# A nanobody against an actinomycete polyketide cyclase/dehydrase

Target, a polyketide cyclase/dehydrase from Actinomycetes: MWTTNYTQTTTAAPSAVWGALERLHSGTPLGPNSDAFELHGPFAVGTTLTITPQGQEPMQSTIVSLVADTTYADRTVFGDLELTFRHDLAPSADGGTTVTHTLIIDGPGSDDIGPELGPQISGDFPVAMAELLSAAEQSSE

Starting nanobody (VHH): QVQLQESGGGLVQAGGSLRLSCAASGNTFNPFLMGWYRQAPGKEREFVAAIIGGGITYYADSVKGRFTISRDNAKNTVYLQMNSLKPEDTAVYYCASNSELYWGQGTQVTVSS

Here is the predicted structure of the unmutated complex.
């Protein structure tokens, strides 16, 4: 298993950040750099979705964790590898939120391939985080 | 629309070699992941090899050391060099991209004993 994460804080409440996460994964872009999402059912564990990263062909994923205002994760399978994208929201002082984006690469040989593959996949985490927090802060107005 | 077309399959004796090709048609095809899968009669489709991002390769244990995946970005083509072939490698080989959303029609590889 190989993993990496990226963390930022916002003045927006957890419910505002959650609302932006749900809008994004339900198919509403948050900014010009958003991946395109197409949700194939309810916003719930077990629902599949199509993810189209900027400049790339679509890929298929499944929601594997969903606790309102707290955790969202989806998982893409390729060969014997699993790529899990997890978003964790924790309340912070003054009513804001600490938001963590995590990539987990798991499966046979993931310890060997992860250090090279992982940074290529997680490289957009800062841009994705900035758009998420901007959208959450705008909806708090 | 993007289409994947496999070629290079055929009949070969055990210990022999084949090179499979997967050509992508489409003006803007740029997959992050390209891979090969195979399906023998009566079996589930199984992963063989992948090339990821700028050239990271990943192989199923059953083919490590015998098969080599490579990519020619200028031609939008992925190759599978198959050496030291065994009867157990007999299958229809499929090219796939980006989490198995796009599949080719398959090419038959038959390894005689």
């Amino acid at each position: 298993m190989w993993t990496t994460n990226y963390t930022q804080t916002t003045t927006a409440a957890p419910s505002a950040v959650w609302g932006a996460l749900e809008r994004l994964h339900s198919g509403t872009p948050l900014g010009p750099n958003s991946d395109a999402f197409e949700l194939h059912g309810p916003f719930a564990v077990g629902t599949t979705l199509t993810i189209t990263p900027q400049g790339q062909e679509p890929m298929q994923s499944t929601i594997v964790s969903l606790v309102a205002d707290t955790t969202y994760a989806d998982r893409t399978v390729f060969g014997d590898l699993e790529l899990t994208f997890r978003h964790d929201l924790a309340p912070s002082a003054d009513g804001g939120t600490t938001v963590t984006h995590t990539l987990i690469i798991d499966g046979p040989g993931s310890d060997d391939i992860g250090p090279e593959l992982g940074p290529q996949i997680s490289g957009d985490f800062p841009v994705a985080m900035a758009e998420l927090l901007s959208a959450a802060e705008q909806s708090s107005e | 629309q993007v289409q994947l077309q496999e070629s290079g399959g055929g009949l070969v004796q055990a210990g022999g070699s084949l090179r499979l090709s997967c050509a992508a048609s489409g003006n803007t095809f740029n997959p992050f992941l390209m891979g090969w899968y195979r399906q023998a009669p009566g079996k589930e489709r199984e992963f063989v090899a992948a090339i990821i991002g700028g050239g990271i390769t990943y192989y199923a244990d059953s083919v490590k050391g015998r098969f080599t995946i490579s990519r020619d970005n200028a031609k939008n083509t992925v190759y599978l060099q198959m050496n030291s072939l065994k009867p157990e490698d007999t299958a229809v080989y499929y090219c796939a991209s980006n989490s198995e959303l796009y599949w080719g029609q398959g090419t038959q590889v038959t390894v005689s004993s």

The site on the target comprised a loop running through G55, Q56, E57 and P58, strand and loop residues around M59 and F78, and a helical face bearing I113, E116, L117, Q120 and I121. Residues are numbered sequentially along each chain, without an antibody scheme. All structures and binding effects were evaluated in silico, not measured. Each trial modified the best design so far, the baseline, and was compared with it.

## CDR3 and the stretch from E57 to Q60

Trial 1 made L101K in CDR3, where the leucine had packed against the target's P58, M59 and Q60. The variant ranked lower. Lysine only grazed V77, so the likely cost was losing a nonpolar cover for that stretch.

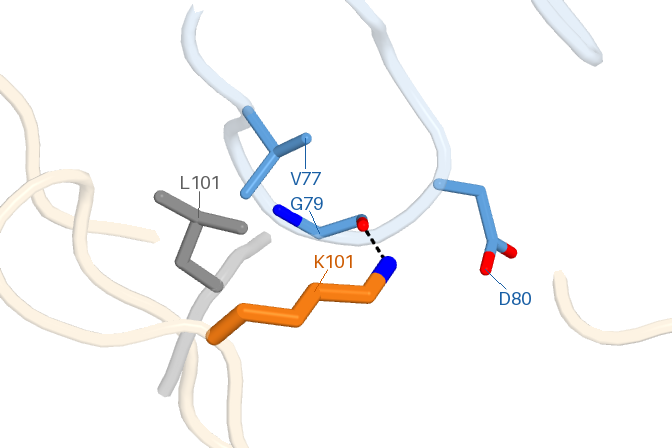
L101K near target V77, G79 and D80, with the old side chain gray (old binder overlaid on the new pose), the new one orange and target residues blue. Dashes in these pictures mark polar contacts in a single prediction; only those that persist from model to model count as bonds in the text.

Trial 2, N98G, removed a CDR3 asparagine that had hydrogen-bonded to the backbone of target E57 and rested on E57 and M59. Predicted affinity was essentially unchanged, and the baseline stayed. Glycine made little contact, but binder S99 gained a hydrogen bond to the target's Q60 backbone, which may have compensated.

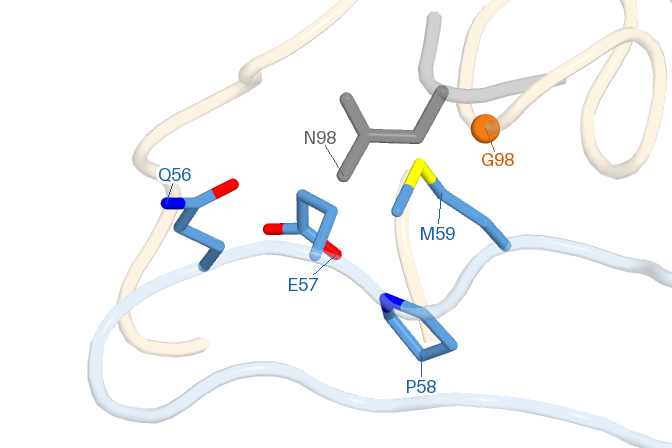
N98G beside target Q56, E57, P58 and M59.

In trial 3, N98Y replaced the same asparagine, with its E57 and M59 contacts. Computed binding went down sharply. Tyrosine lay against target M59 and F78, while the binder's framework residue Y37 lost its hydrogen bond to the target's G79 backbone, and L101 and Y102 lost packing. The rigid ring probably displaced its neighbours.

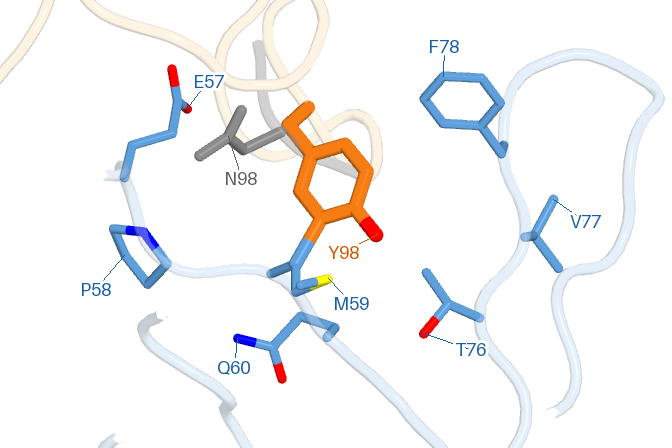
N98Y among target E57, M59, Q60 and F78.

## The surface facing F78

Trial 4 introduced G35K at the end of CDR1, where glycine had only brushed target F78. The calculation strongly disfavored it. No reliable pose emerged, so any explanation is tentative, but a long charged side chain may not have fitted there.

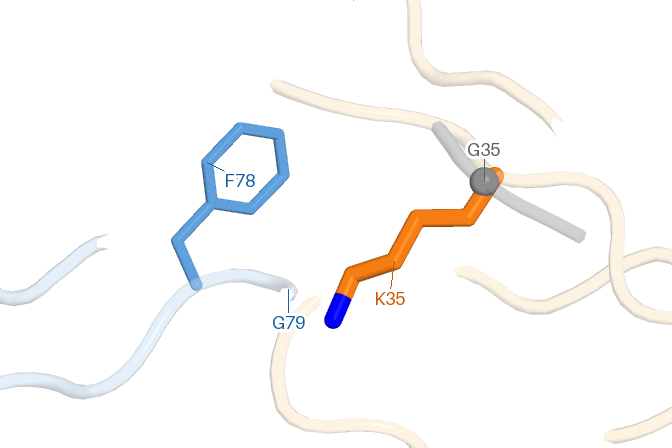
G35K with target F78 and G79.

Trial 5 put the opposite charge on that glycine beside F78, with G35E. This design ranked lower. Glutamate scarcely reached target F78 and G79, and although binder S99 gained a hydrogen bond to the V77 backbone, binder F32 lost contact with L117. That both charges were disfavored suggested limited room, or a cost of burying charge.

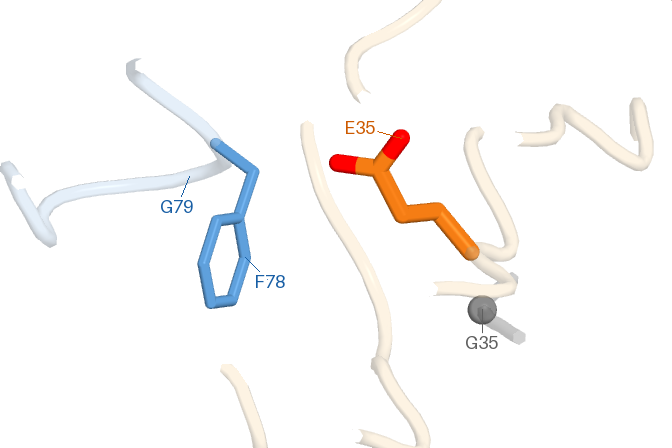
G35E with target F78 and G79.

Trial 6 was L33M, at a CDR1 leucine that had leaned on target F78. The modelled interface improved, and M33 entered the baseline. Methionine kept the same partner, while binder N98 stopped packing on E57. These contacts did not explain the gain, though an unbranched, flexible side chain might settle more easily against an aromatic ring.

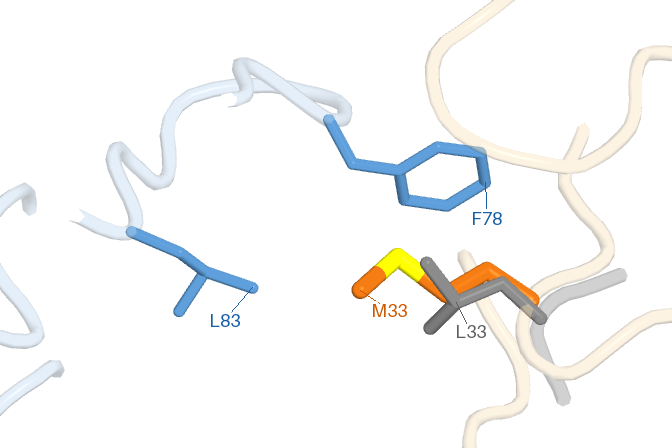
L33M near target F78 and L83.

## The G55–E57 loop and the CDR2 contacts

Trial 7 combined F29G+N30S+P31I in CDR1. F29 had rested on target E57, N30 had hydrogen-bonded to the backbones of G55 and E57, and P31 had lain at the edge of E57. Predicted affinity was higher, and all three mutations were carried forward. The G29 backbone now bonded to E57, S30 bonded to the G55 and E57 backbones, and I31 packed against E57. Binder T28 also gained hydrogen bonds to E57. The loop apparently matched this polar segment better, but no single mutation could be credited.

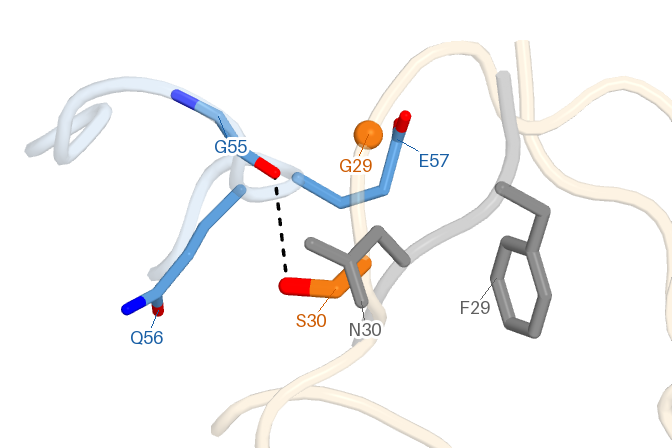
N30S and F29G along target G55, Q56 and E57.

Trial 8 applied G29R+G53Y+I56K. The G29 backbone had bonded to target E57; in CDR2, G53 had skimmed Q120 and I56 had covered I113, E116 and L117. The variant ranked far lower and had no dependable pose. Putting charge on a largely hydrophobic helical patch was one plausible cause, but added bulk at 29 or 53 could also have been responsible.

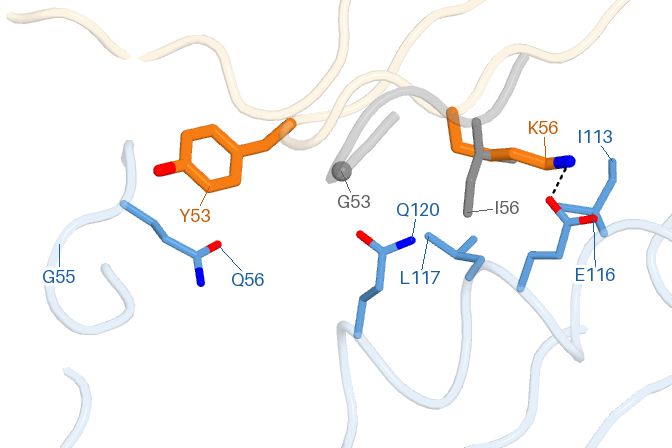
I56K and G53Y with target I113, E116, L117 and Q120.

Trial 9 changed only the glycine whose backbone bonded to target E57, with G29Q. Computed binding held about level, and G29 was retained. Glutamine preserved that bond and lay along G55, Q56 and E57, while binder T28 lost a hydrogen bond to E57. Position 29 evidently had room for a side chain without needing one.

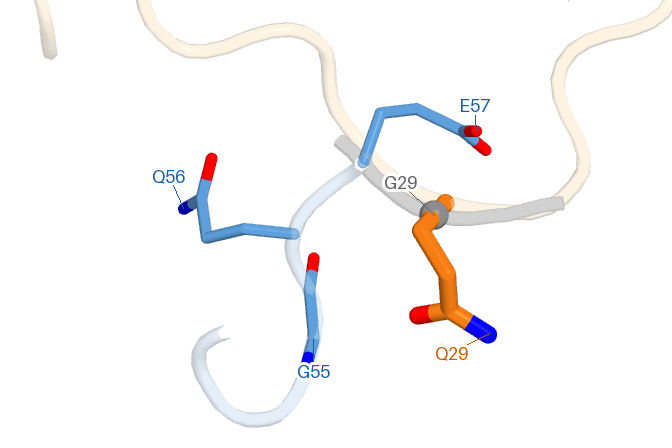
G29Q along target G55, Q56 and E57.

Trial 10 joined G29S+Y58N+S99G. Besides the bond from G29 to E57, the old contacts included CDR2's Y58 packing on target D80, L81 and I113 and bonding to the P108 backbone. In CDR3, S99 had touched F78 and bonded to the Q60 backbone. The modelled interface deteriorated greatly. S29 kept the E57 bond, but N58 retained only I113 and G99 made only faint contacts. The losses at 58 and 99 were the likelier causes, though their shares could not be separated.

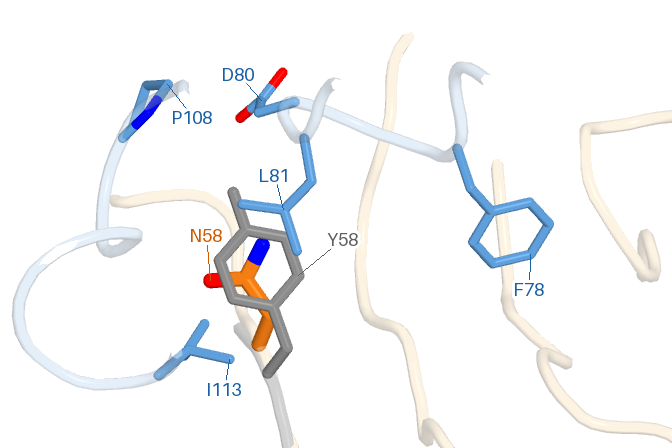
Y58N near target D80, L81, P108 and I113.

## Between F78 and the helix

Trial 11, F32I, altered a CDR1 phenylalanine that had spanned target F78, L117 and I121. Predicted affinity was much lower, and the complex could not be modelled with confidence. Isoleucine is also hydrophobic, so the ring's reach or flat shape probably mattered.

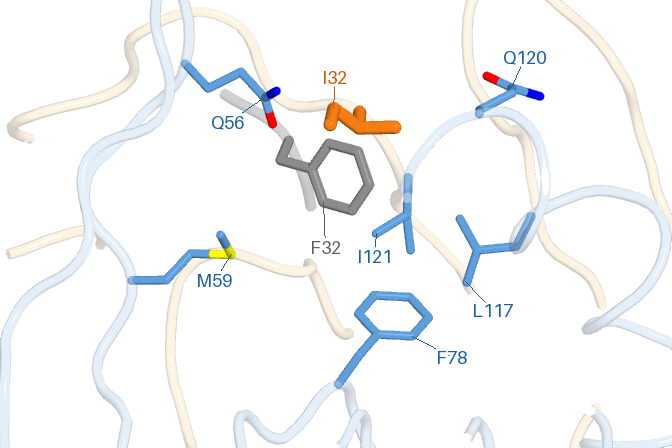
F32I facing target F78, L117 and I121.

Trial 12 made I56L, at the isoleucine lying on target I113, E116 and L117. The two designs ranked about equally, so I56 stayed. Leucine kept E116 and L117 but gave up I113, suggesting that this patch tolerated some variation in aliphatic shape.

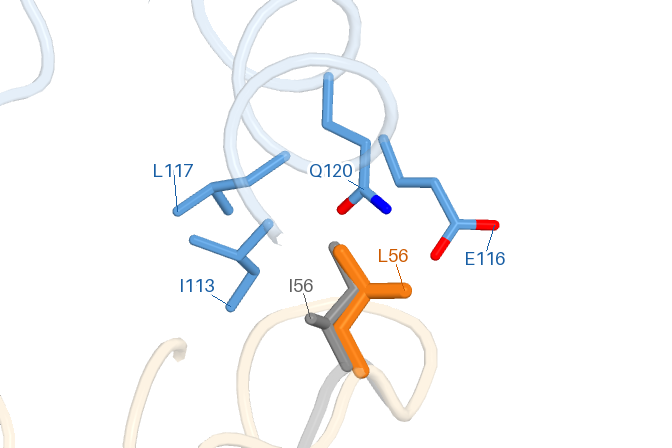
I56L against target I113, E116, L117 and Q120.

In trial 13, F32V replaced the ring that bridged target F78, L117 and I121. Computed binding fell steeply. Valine packed only on Q56, and binder T28 and G29 lost their hydrogen bonds to E57. Together with F32I, this implied that the ring both filled a hydrophobic space and helped position CDR1.

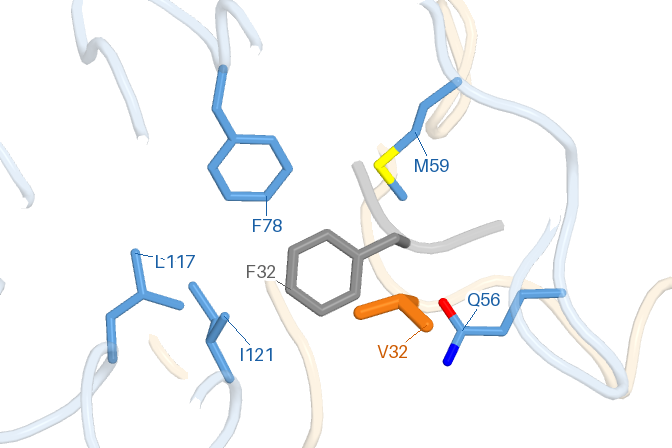
F32V with target Q56, F78, L117 and I121.

## Position 98, between E57 and F78

Trial 14 was N98L. In this baseline, the asparagine had bonded to the backbones of target E57 and P58 and packed on M59. The mutation was heavily disfavored by the calculation. Leucine contacted F78 instead, and binder V2, N27 and T28 lost contacts with E57. As with tyrosine, a bulky hydrophobic group seemed to engage F78 at the expense of the polar loop.

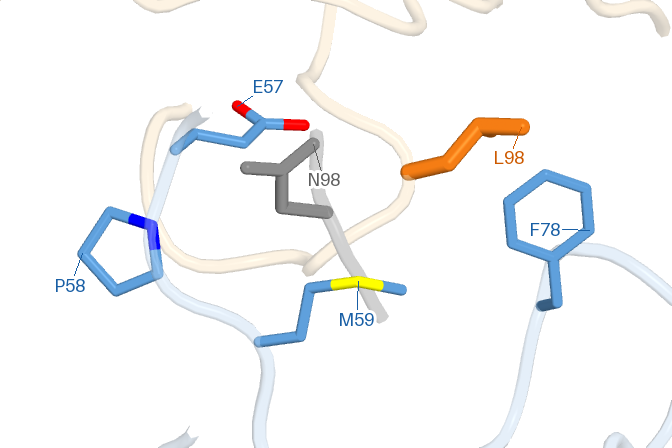
N98L among target E57, P58, M59 and F78.

Trial 15, N98K, replaced the same asparagine, with its bonds to E57 and P58 and its packing on M59. It ranked higher and became the baseline. Lysine formed a salt bridge with target E57, hydrogen-bonded to Q56 and the E57 backbone, and packed on E57, M59 and F78. Binder V2 and N27 left E57, while the F32 backbone gained a bond to it. Lysine probably suited both surfaces, offering methylenes to the hydrophobic residues and a positive tip to the glutamate.

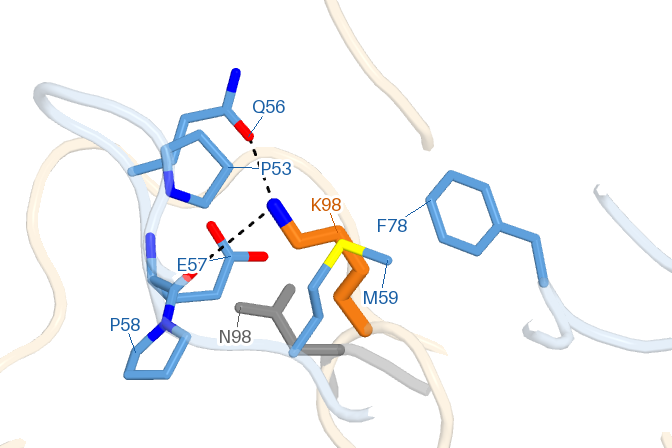
N98K with target Q56, E57, M59 and F78.

## What the target asks of a binder

The best design carried F29G+N30S+P31I+L33M+N98K. It ranked far higher than the starting nanobody, and its interface was predicted with confidence.

Its sequence: QVQLQESGGGLVQAGGSLRLSCAASGNTGSIFMMGWYRQAPGKEREFVAAIIGGGITYYADSVKGRFTISRDNAKNTVYLQMNSLKPEDTAVYYCASKSELYWGQGTQVTVSS

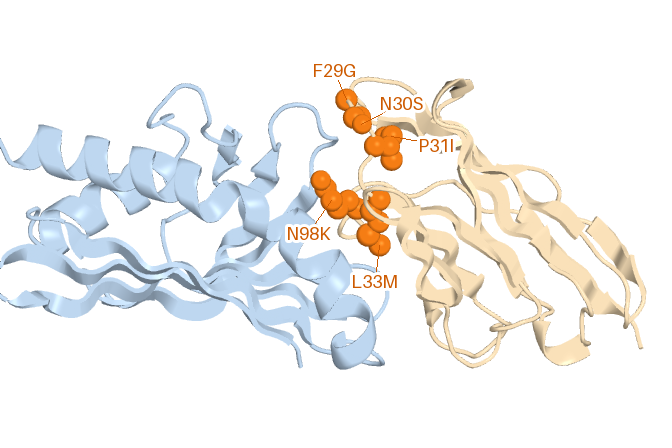
The final complex, with the target pale blue, the binder pale orange and side chains that differ from the start as orange spheres.

The predictions favored a binder that met the target's G55–E57 loop with CDR1 backbone hydrogen bonds and a lysine at 98. Around target F78 and the helix, they favored phenylalanine at binder position 32, methionine at 33, and isoleucine or leucine at 56. Leucine at 101 covered target P58 to Q60, and framework Y37 and F47 met G79. Y58 and S99 appeared worth keeping, although they were changed only together, alongside position 29, which accepted glycine or glutamine.

The calculation disfavored either charge at 35, lysine at 101, branched aliphatic replacements for F32, and leucine or tyrosine at 98.